Designing a minibinder for ABC transporter A family member 2

An exposed β-strand poses a double chemical problem: its backbone needs hydrogen-bond partners, while the nonpolar side chains around it need cover from water. This site on ABC transporter A family member 2, from Pentapetalae, presented several such strands, bordered by helices and charged loops. The structures and outcomes that follow were all computed predictions for the interface, and none was measured.

Target sequence: MFAFDILWDALSGQEHLHLFASVKGLPPASITSIAEKSLAEVRLTEAAKMRAGSYSGGMKRRLRVAIALIGDPKLVILDEPTTGMDPITRRHVWDIINNAKKGRVIVLTTHSMEEADILSDRIGIMA

Starting sequence of the 70-residue minibinder: EEALRALVAEFEEKFPGWEFSIFFDETSSDSPEERRRKLRKILEFVEEVLEEIEDDDDDERNLIIVVVVQ

Structure prediction before any mutation:
Amino acid sequence: MFAFDILWDALSGQEHLHLFASVKGLPPASITSIAEKSLAEVRLTEAAKMRAGSYSGGMKRRLRVAIALIGDPKLVILDEPTTGMDPITRRHVWDIINNAKKGRVIVLTTHSMEEADILSDRIGIMA
Amino acid sequence: EEALRALVAEFEEKFPGWEFSIFFDETSSDSPEERRRKLRKILEFVEEVLEEIEDDDDDERNLIIVVVVQ
């Protein structure tokens, strides 16, 4: 799945995950349960029906991670997933990413060597 | 967008059966050409890392690769 970090302010988190699960061609009978599980993994269950336009910056970032994980992709690439976040919110997203690596390869880009040191199993440098 | 899909398709031939999910930061000022070059460098590094892991005793793929942009 290929997308920019674009969220639709009028859609809820649950509606986003239904949309992206449909785009990935997941079985219609499974989409609701998959969306609920994905929201729980990024700690958005209680906000599932809230419009994304009402989400905090940290909630929006967590929703984006859930969208990226839909369909159990083997390789996930996230471009600067925590840039501009406060330290507490960044740590929450780091925890989510670290847990999401189970069974897959997650690649993220960053300008922060600290983030790289904390998260990586492998580090690359790009000029 | 079509150029980016073609690049991903080239990489997918090397890792058949892998599904990819790629998200770019919408607030970036990168041109489409810059994004393609960035993605190519990322994928080349990923390929190198994955080939190294296949030669190791550890077959697990619970892996985070971080690319530091300078």

The binder's first strand paired with target residues Lys74 to Asp79. Its second ran between two target segments, Arg104 to Thr110 and Asp121 to Met126, with helices lying alongside. Each design was made from the baseline, the best design up to that point, and compared with it. Mutations always refer to the binder.

The predicted verdict on I64Y/V67M was reduced binding. Both sites lay in the second strand. Tyr64 kept isoleucine's contacts, including target Ile97 and Leu119, and also reached Ile106, while Met67 touched target Met126 as valine had. Backbone bonds to target Arg104 disappeared nearby, suggesting that added bulk disturbed the pairing, though neither mutation could be blamed alone. The starting design remained the baseline.

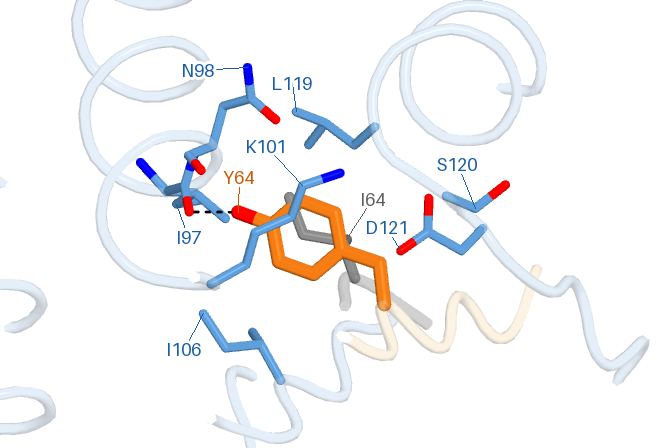
I64Y beside target Ile97, Lys101, Ile106 and Leu119, with the old side chain gray, the new one orange and target residues blue. Here and below, any dashes link polar atoms that lie close in one sampled model; the text follows the consensus of the predictions, so the two can differ.

Introducing D25N kept the predicted affinity about the same. In the loop after the first strand, binder Asp25 had only grazed target Asp79 and Glu80. Neutral asparagine hydrogen-bonded to the Glu80 backbone, a reasonable fit beside acidic residues, but brought no net gain and was not retained.

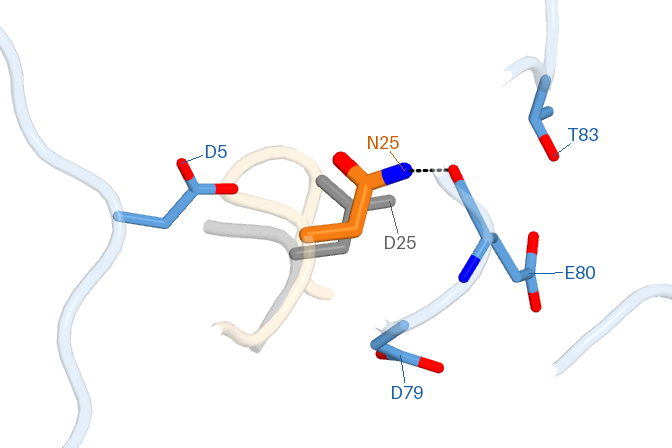
D25N near target Asp79 and Glu80.

F20Q/V69A seemed to leave modelled affinity intact. Gln20, in the first strand, still touched target Leu75. Ala69, in the second, kept its backbone bond to target Thr110 and its packing against His111, but lost a hydrogen bond to the latter. Preserved strand pairing may explain the tolerance. The baseline stood.

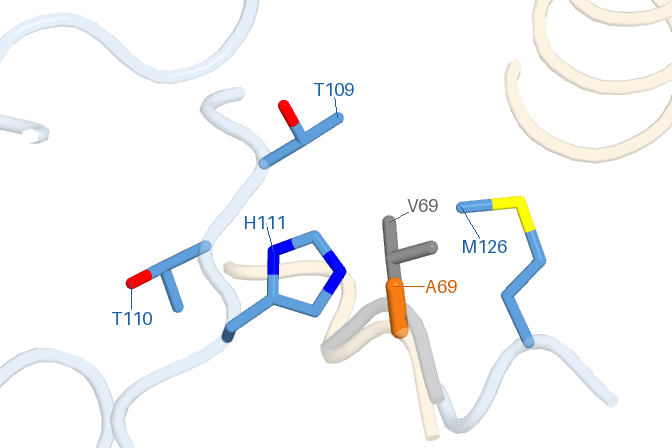
V69A near target Thr110 and His111.

For N62A, the computed verdict was essentially unchanged binding. Just before the second strand, binder Asn62 had touched target Lys101 and Lys102 and hydrogen-bonded to the Gly103 backbone. Alanine kept only the Lys101 contact, so the others appeared dispensable. The mutation was set aside.

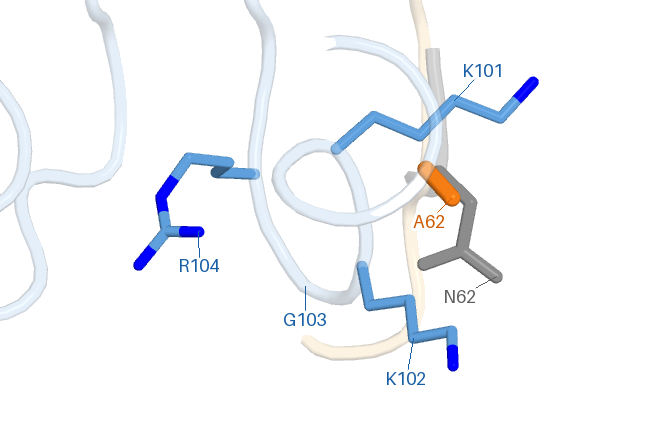
N62A beside target Lys101, Lys102 and Gly103.

Putting D25K into the binder maintained its expected affinity. Lysine replaced aspartate's glancing contacts with a salt bridge to target Glu80 and a backbone hydrogen bond to Asp79. The charges were complementary, but such pairs must compete with water and often yield little. The baseline did not change.

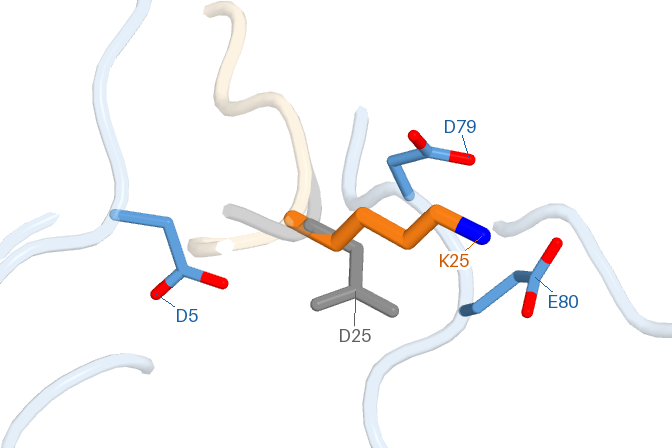
D25K near target Asp79 and Glu80.

L4A appeared to diminish predicted affinity and was dropped. In the first helix, alanine still touched target Phe2, as leucine had, though with less surface to offer. Elsewhere, binder Glu26 lost its salt bridge to target Arg64 while other salt bridges formed, so the contacts gave no clear cause.

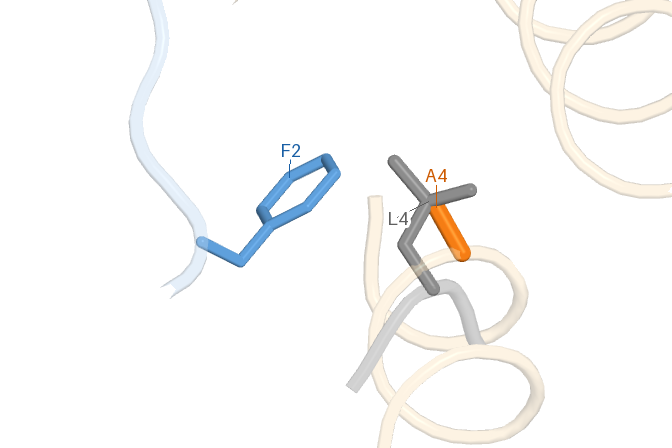
L4A beside target Phe2.

The verdict on N62R was weaker predicted binding. Arginine gave up asparagine's packing and hydrogen bond, merely brushing the target loop from Lys101 to Arg104. Since alanine had been tolerated, the likelier problem was a long, positive side chain beside an already basic loop. It was not kept.

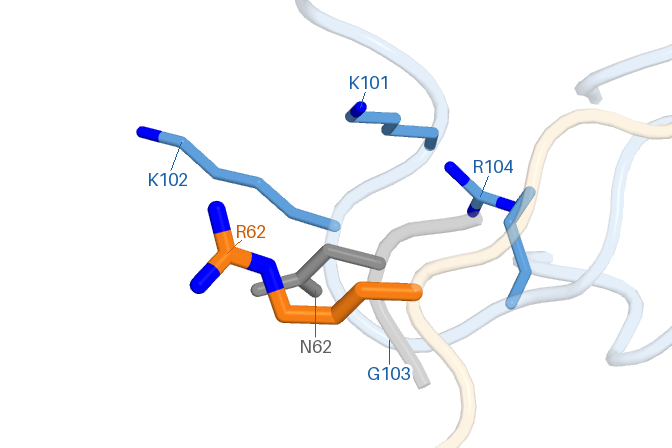
N62R near target Lys101, Lys102 and Arg104.

Introducing F20V raised the computed affinity, and this design became the baseline. Valine preserved phenylalanine's packing on target Leu75 and its backbone bond to Met1. Elsewhere, binder Val8 reached target Phe2 and binder Lys38 paired with target Glu80, although some packing was lost. With the earlier glutamine, this suggested that the ring was unnecessary, and valine's preference for β-strands may have supplied the advantage.

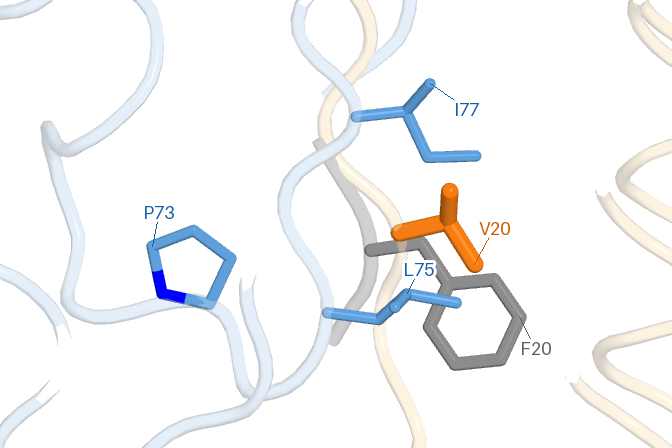
F20V near target Pro73, Leu75 and Ile77.

L4E seemed to leave predicted affinity where it was. In the new baseline, binder Leu4 touched target Phe2 and Phe4, and glutamate held only Phe4. Its longer side chain might have offered packing that alanine could not, but the differing baselines made that comparison uncertain. Leucine stayed.

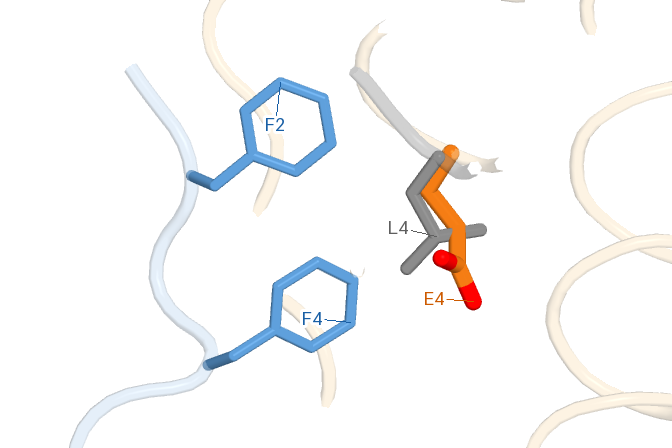
L4E beside target Phe2 and Phe4.

The modelled verdict on D25Q/R61Q was little change in binding. Both were loop mutations. Gln25 traded a salt bridge with target Arg61 for a hydrogen bond to the Glu80 backbone. Binder Gln61 removed a positive charge near target Lys74 while keeping the backbone bond to Arg104. Gains and losses may have cancelled, and neither mutation was adopted.

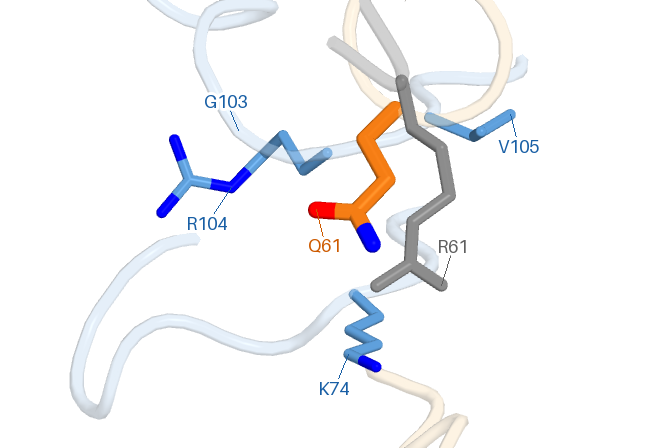
R61Q near target Lys74 and Arg104.

With E26D introduced, the binder kept its predicted affinity. Loop residue Glu26 had lain against target Asp5 and Arg64. The shorter aspartate left Asp5 and formed a salt bridge with Arg64. Either acid apparently suited this basic neighbor, and the baseline stood.

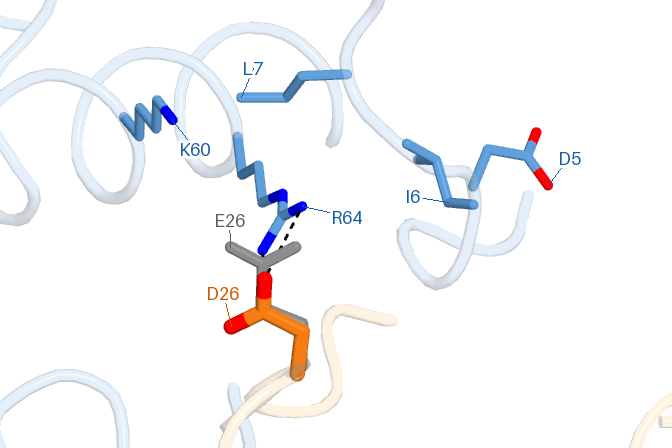
E26D near target Asp5 and Arg64.

R37F/V49F looked neutral for computed affinity. In the second helix, position 37 made no lasting target contact with either side chain. Phe49 rested against target Arg122, which valine had scarcely reached, but packing on target Ile123 and Val105 was lost elsewhere. The pair was not carried forward.

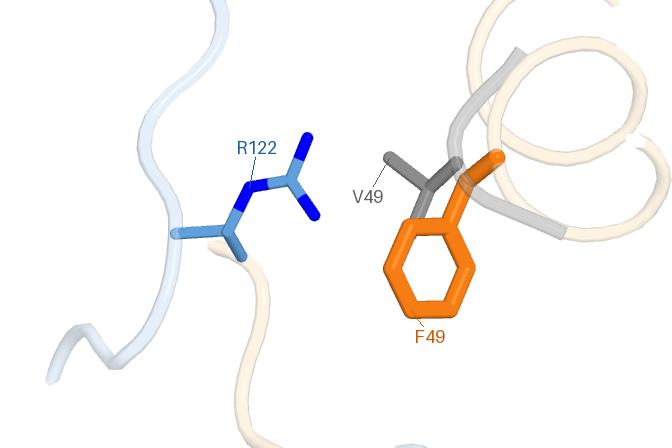
V49F beside target Arg122.

The predicted verdict on F23L was improved binding. In the first strand, leucine retained phenylalanine's contacts with target Ala3 and Arg64 and the backbone bonds to Ile77 and Asp79, and added packing on Val65 and Leu78. A branched aliphatic group probably fitted between the target's helix and strand better than a flat ring. This became the baseline.

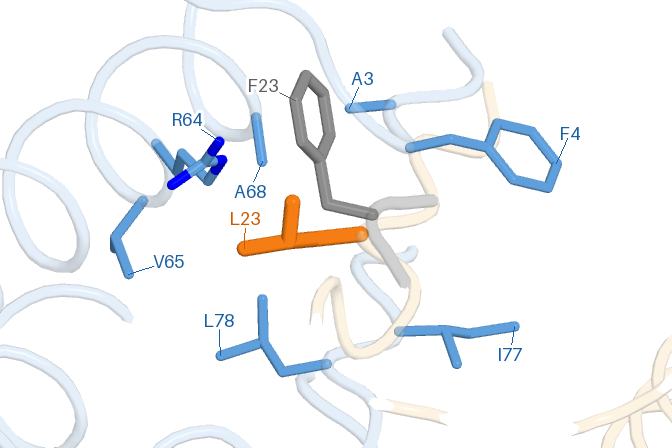
F23L among target Arg64, Val65, Ile77 and Leu78.

Introducing F24K/V68H lowered the expected affinity. Binder Phe24, just past the first strand, had packed against target Phe4, whereas lysine only skimmed Asp5 and Asp79. In the second strand, His68 kept valine's contacts with target Met113 and Ile125 and hydrogen-bonded to the His111 backbone. Lost aromatic packing or a polar ring in nonpolar surroundings could each have been costly. Both mutations were discarded.

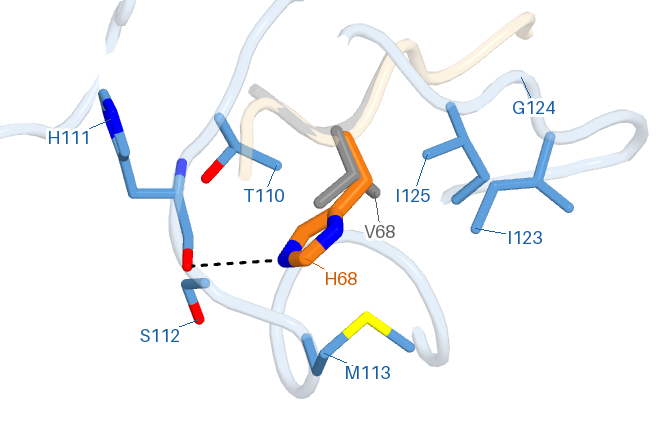
V68H near target His111, Met113 and Ile125.

F11I/T27I seemed to weaken modelled affinity. In the first helix, isoleucine lost the contact that Phe11 had made with target Leu75. Loop position 27 remained marginal, grazing target Thr83 instead of Arg61. The shorter reach at position 11 was a plausible cause, though it was not isolated. The baseline was retained.

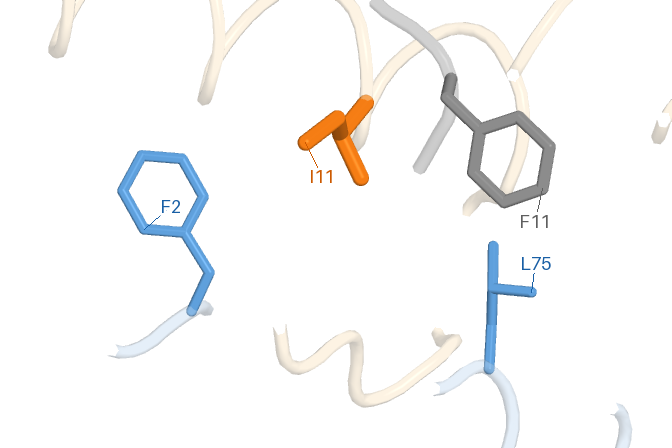
F11I near target Phe2 and Leu75.

The computed verdict on S21D was greatly reduced binding. Ser21, in the first strand, had hydrogen-bonded to the backbone of target Ala68. Aspartate lost that bond, turned to Met1 and formed a salt bridge with target Lys24, which binder Glu19 relinquished. Strand pairing survived, so the likely cost was placing a charge where a small hydroxyl had fitted. Serine stayed.

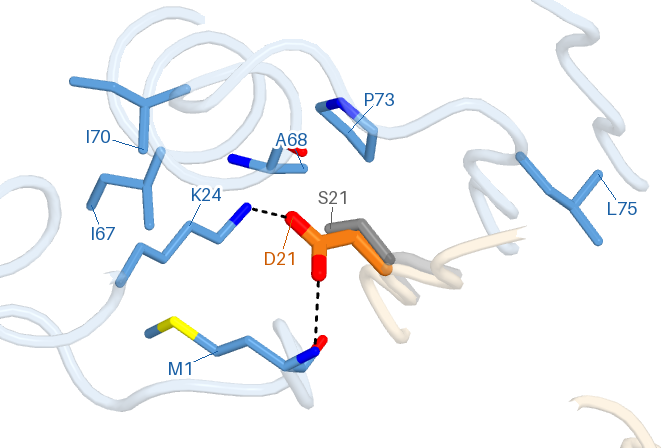
S21D near target Met1, Lys24, Ala68 and Pro73.

Introducing I64W reduced the predicted affinity. Tryptophan kept isoleucine's contacts with target Ile97, Lys101 and Leu119, lost Asn98, and spread to others, including Ile106 and Leu108. Meanwhile, the binder's second helix lost packing on target Ile123 and Met126. As with the tyrosine design, a large ring may have displaced neighboring structure. The baseline stood.

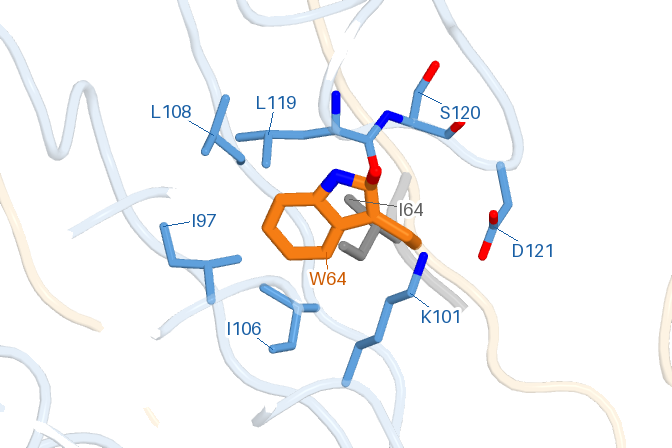
I64W among target Ile97, Ile106, Leu108 and Leu119.

R61P/V67L appeared to enhance computed affinity and became the baseline. Ahead of the second strand, Pro61 removed the charge near target Lys74, kept the Arg104 contacts, and added a backbone bond to Gly103 and packing on Val105. Within the strand, Leu67 extended valine's packing on target Met126 to Val107 and Gly124. A stiffer loop and fuller packing were both plausible benefits, but their shares could not be separated.

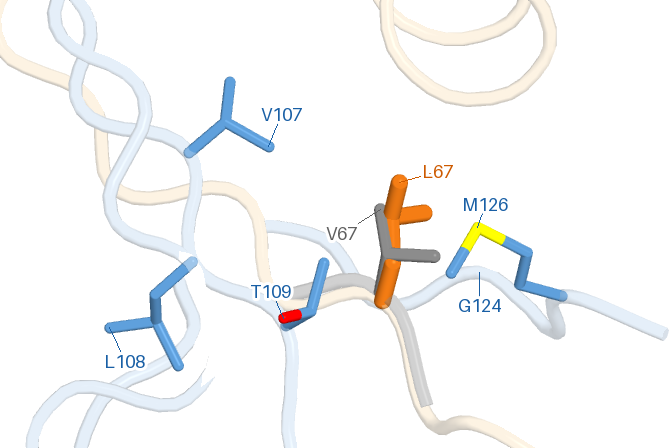
V67L near target Val107, Gly124 and Met126.

For F11Y, the predicted verdict was reduced binding, and phenylalanine was kept. Tyrosine touched target Leu75 just as phenylalanine had, so the contacts did not explain the loss. The added hydroxyl may have been poorly accommodated in a nonpolar setting.

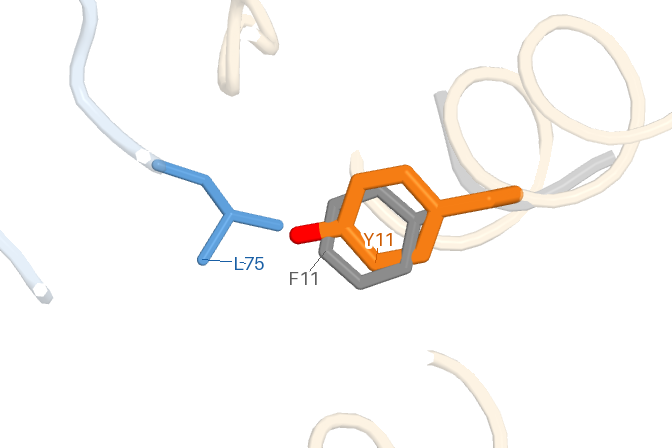
F11Y beside target Leu75.

The best design overall carried F20V/F23L/R61P/V67L. It was predicted to bind far better than the starting design, with a confidently modelled interface.

Final sequence: EEALRALVAEFEEKFPGWEVSILFDETSSDSPEERRRKLRKILEFVEEVLEEIEDDDDDEPNLIIVLVVQ

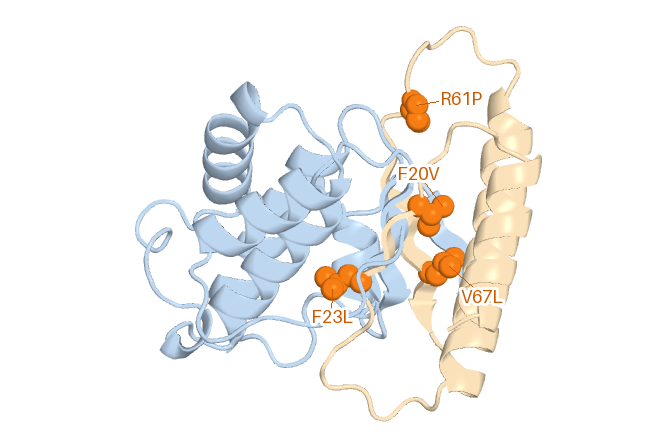
The final complex, with the target pale blue, the binder pale orange and the side chains that differ from the start shown as orange spheres.

The predictions favored a binder that completed the target's sheet, with backbone pairing from binder positions 19 to 23 and 61 to 70. Along these segments they favored moderately sized aliphatic side chains: Val20 against target Leu75, Leu23 against Val65 and Leu78, and Ile64 against Ile97 and Leu119. Binder Leu67, against target Val107 and Met126, was favored together with Pro61. The small hydroxyl of binder Ser21 suited the target Ala68 backbone, and binder Phe11 was the preferred cover for target Leu75.

The predictions argued most strongly against aspartate at binder position 21, and also against large rings at 64, arginine at 62, alanine at 4 and tyrosine at 11. Lys24 with His68, and Ile11 with Ile27, were disfavored as pairs. Binder positions 25 and 26 tolerated the polar alternatives tried, but new hydrogen bonds or salt bridges there brought no predicted gain.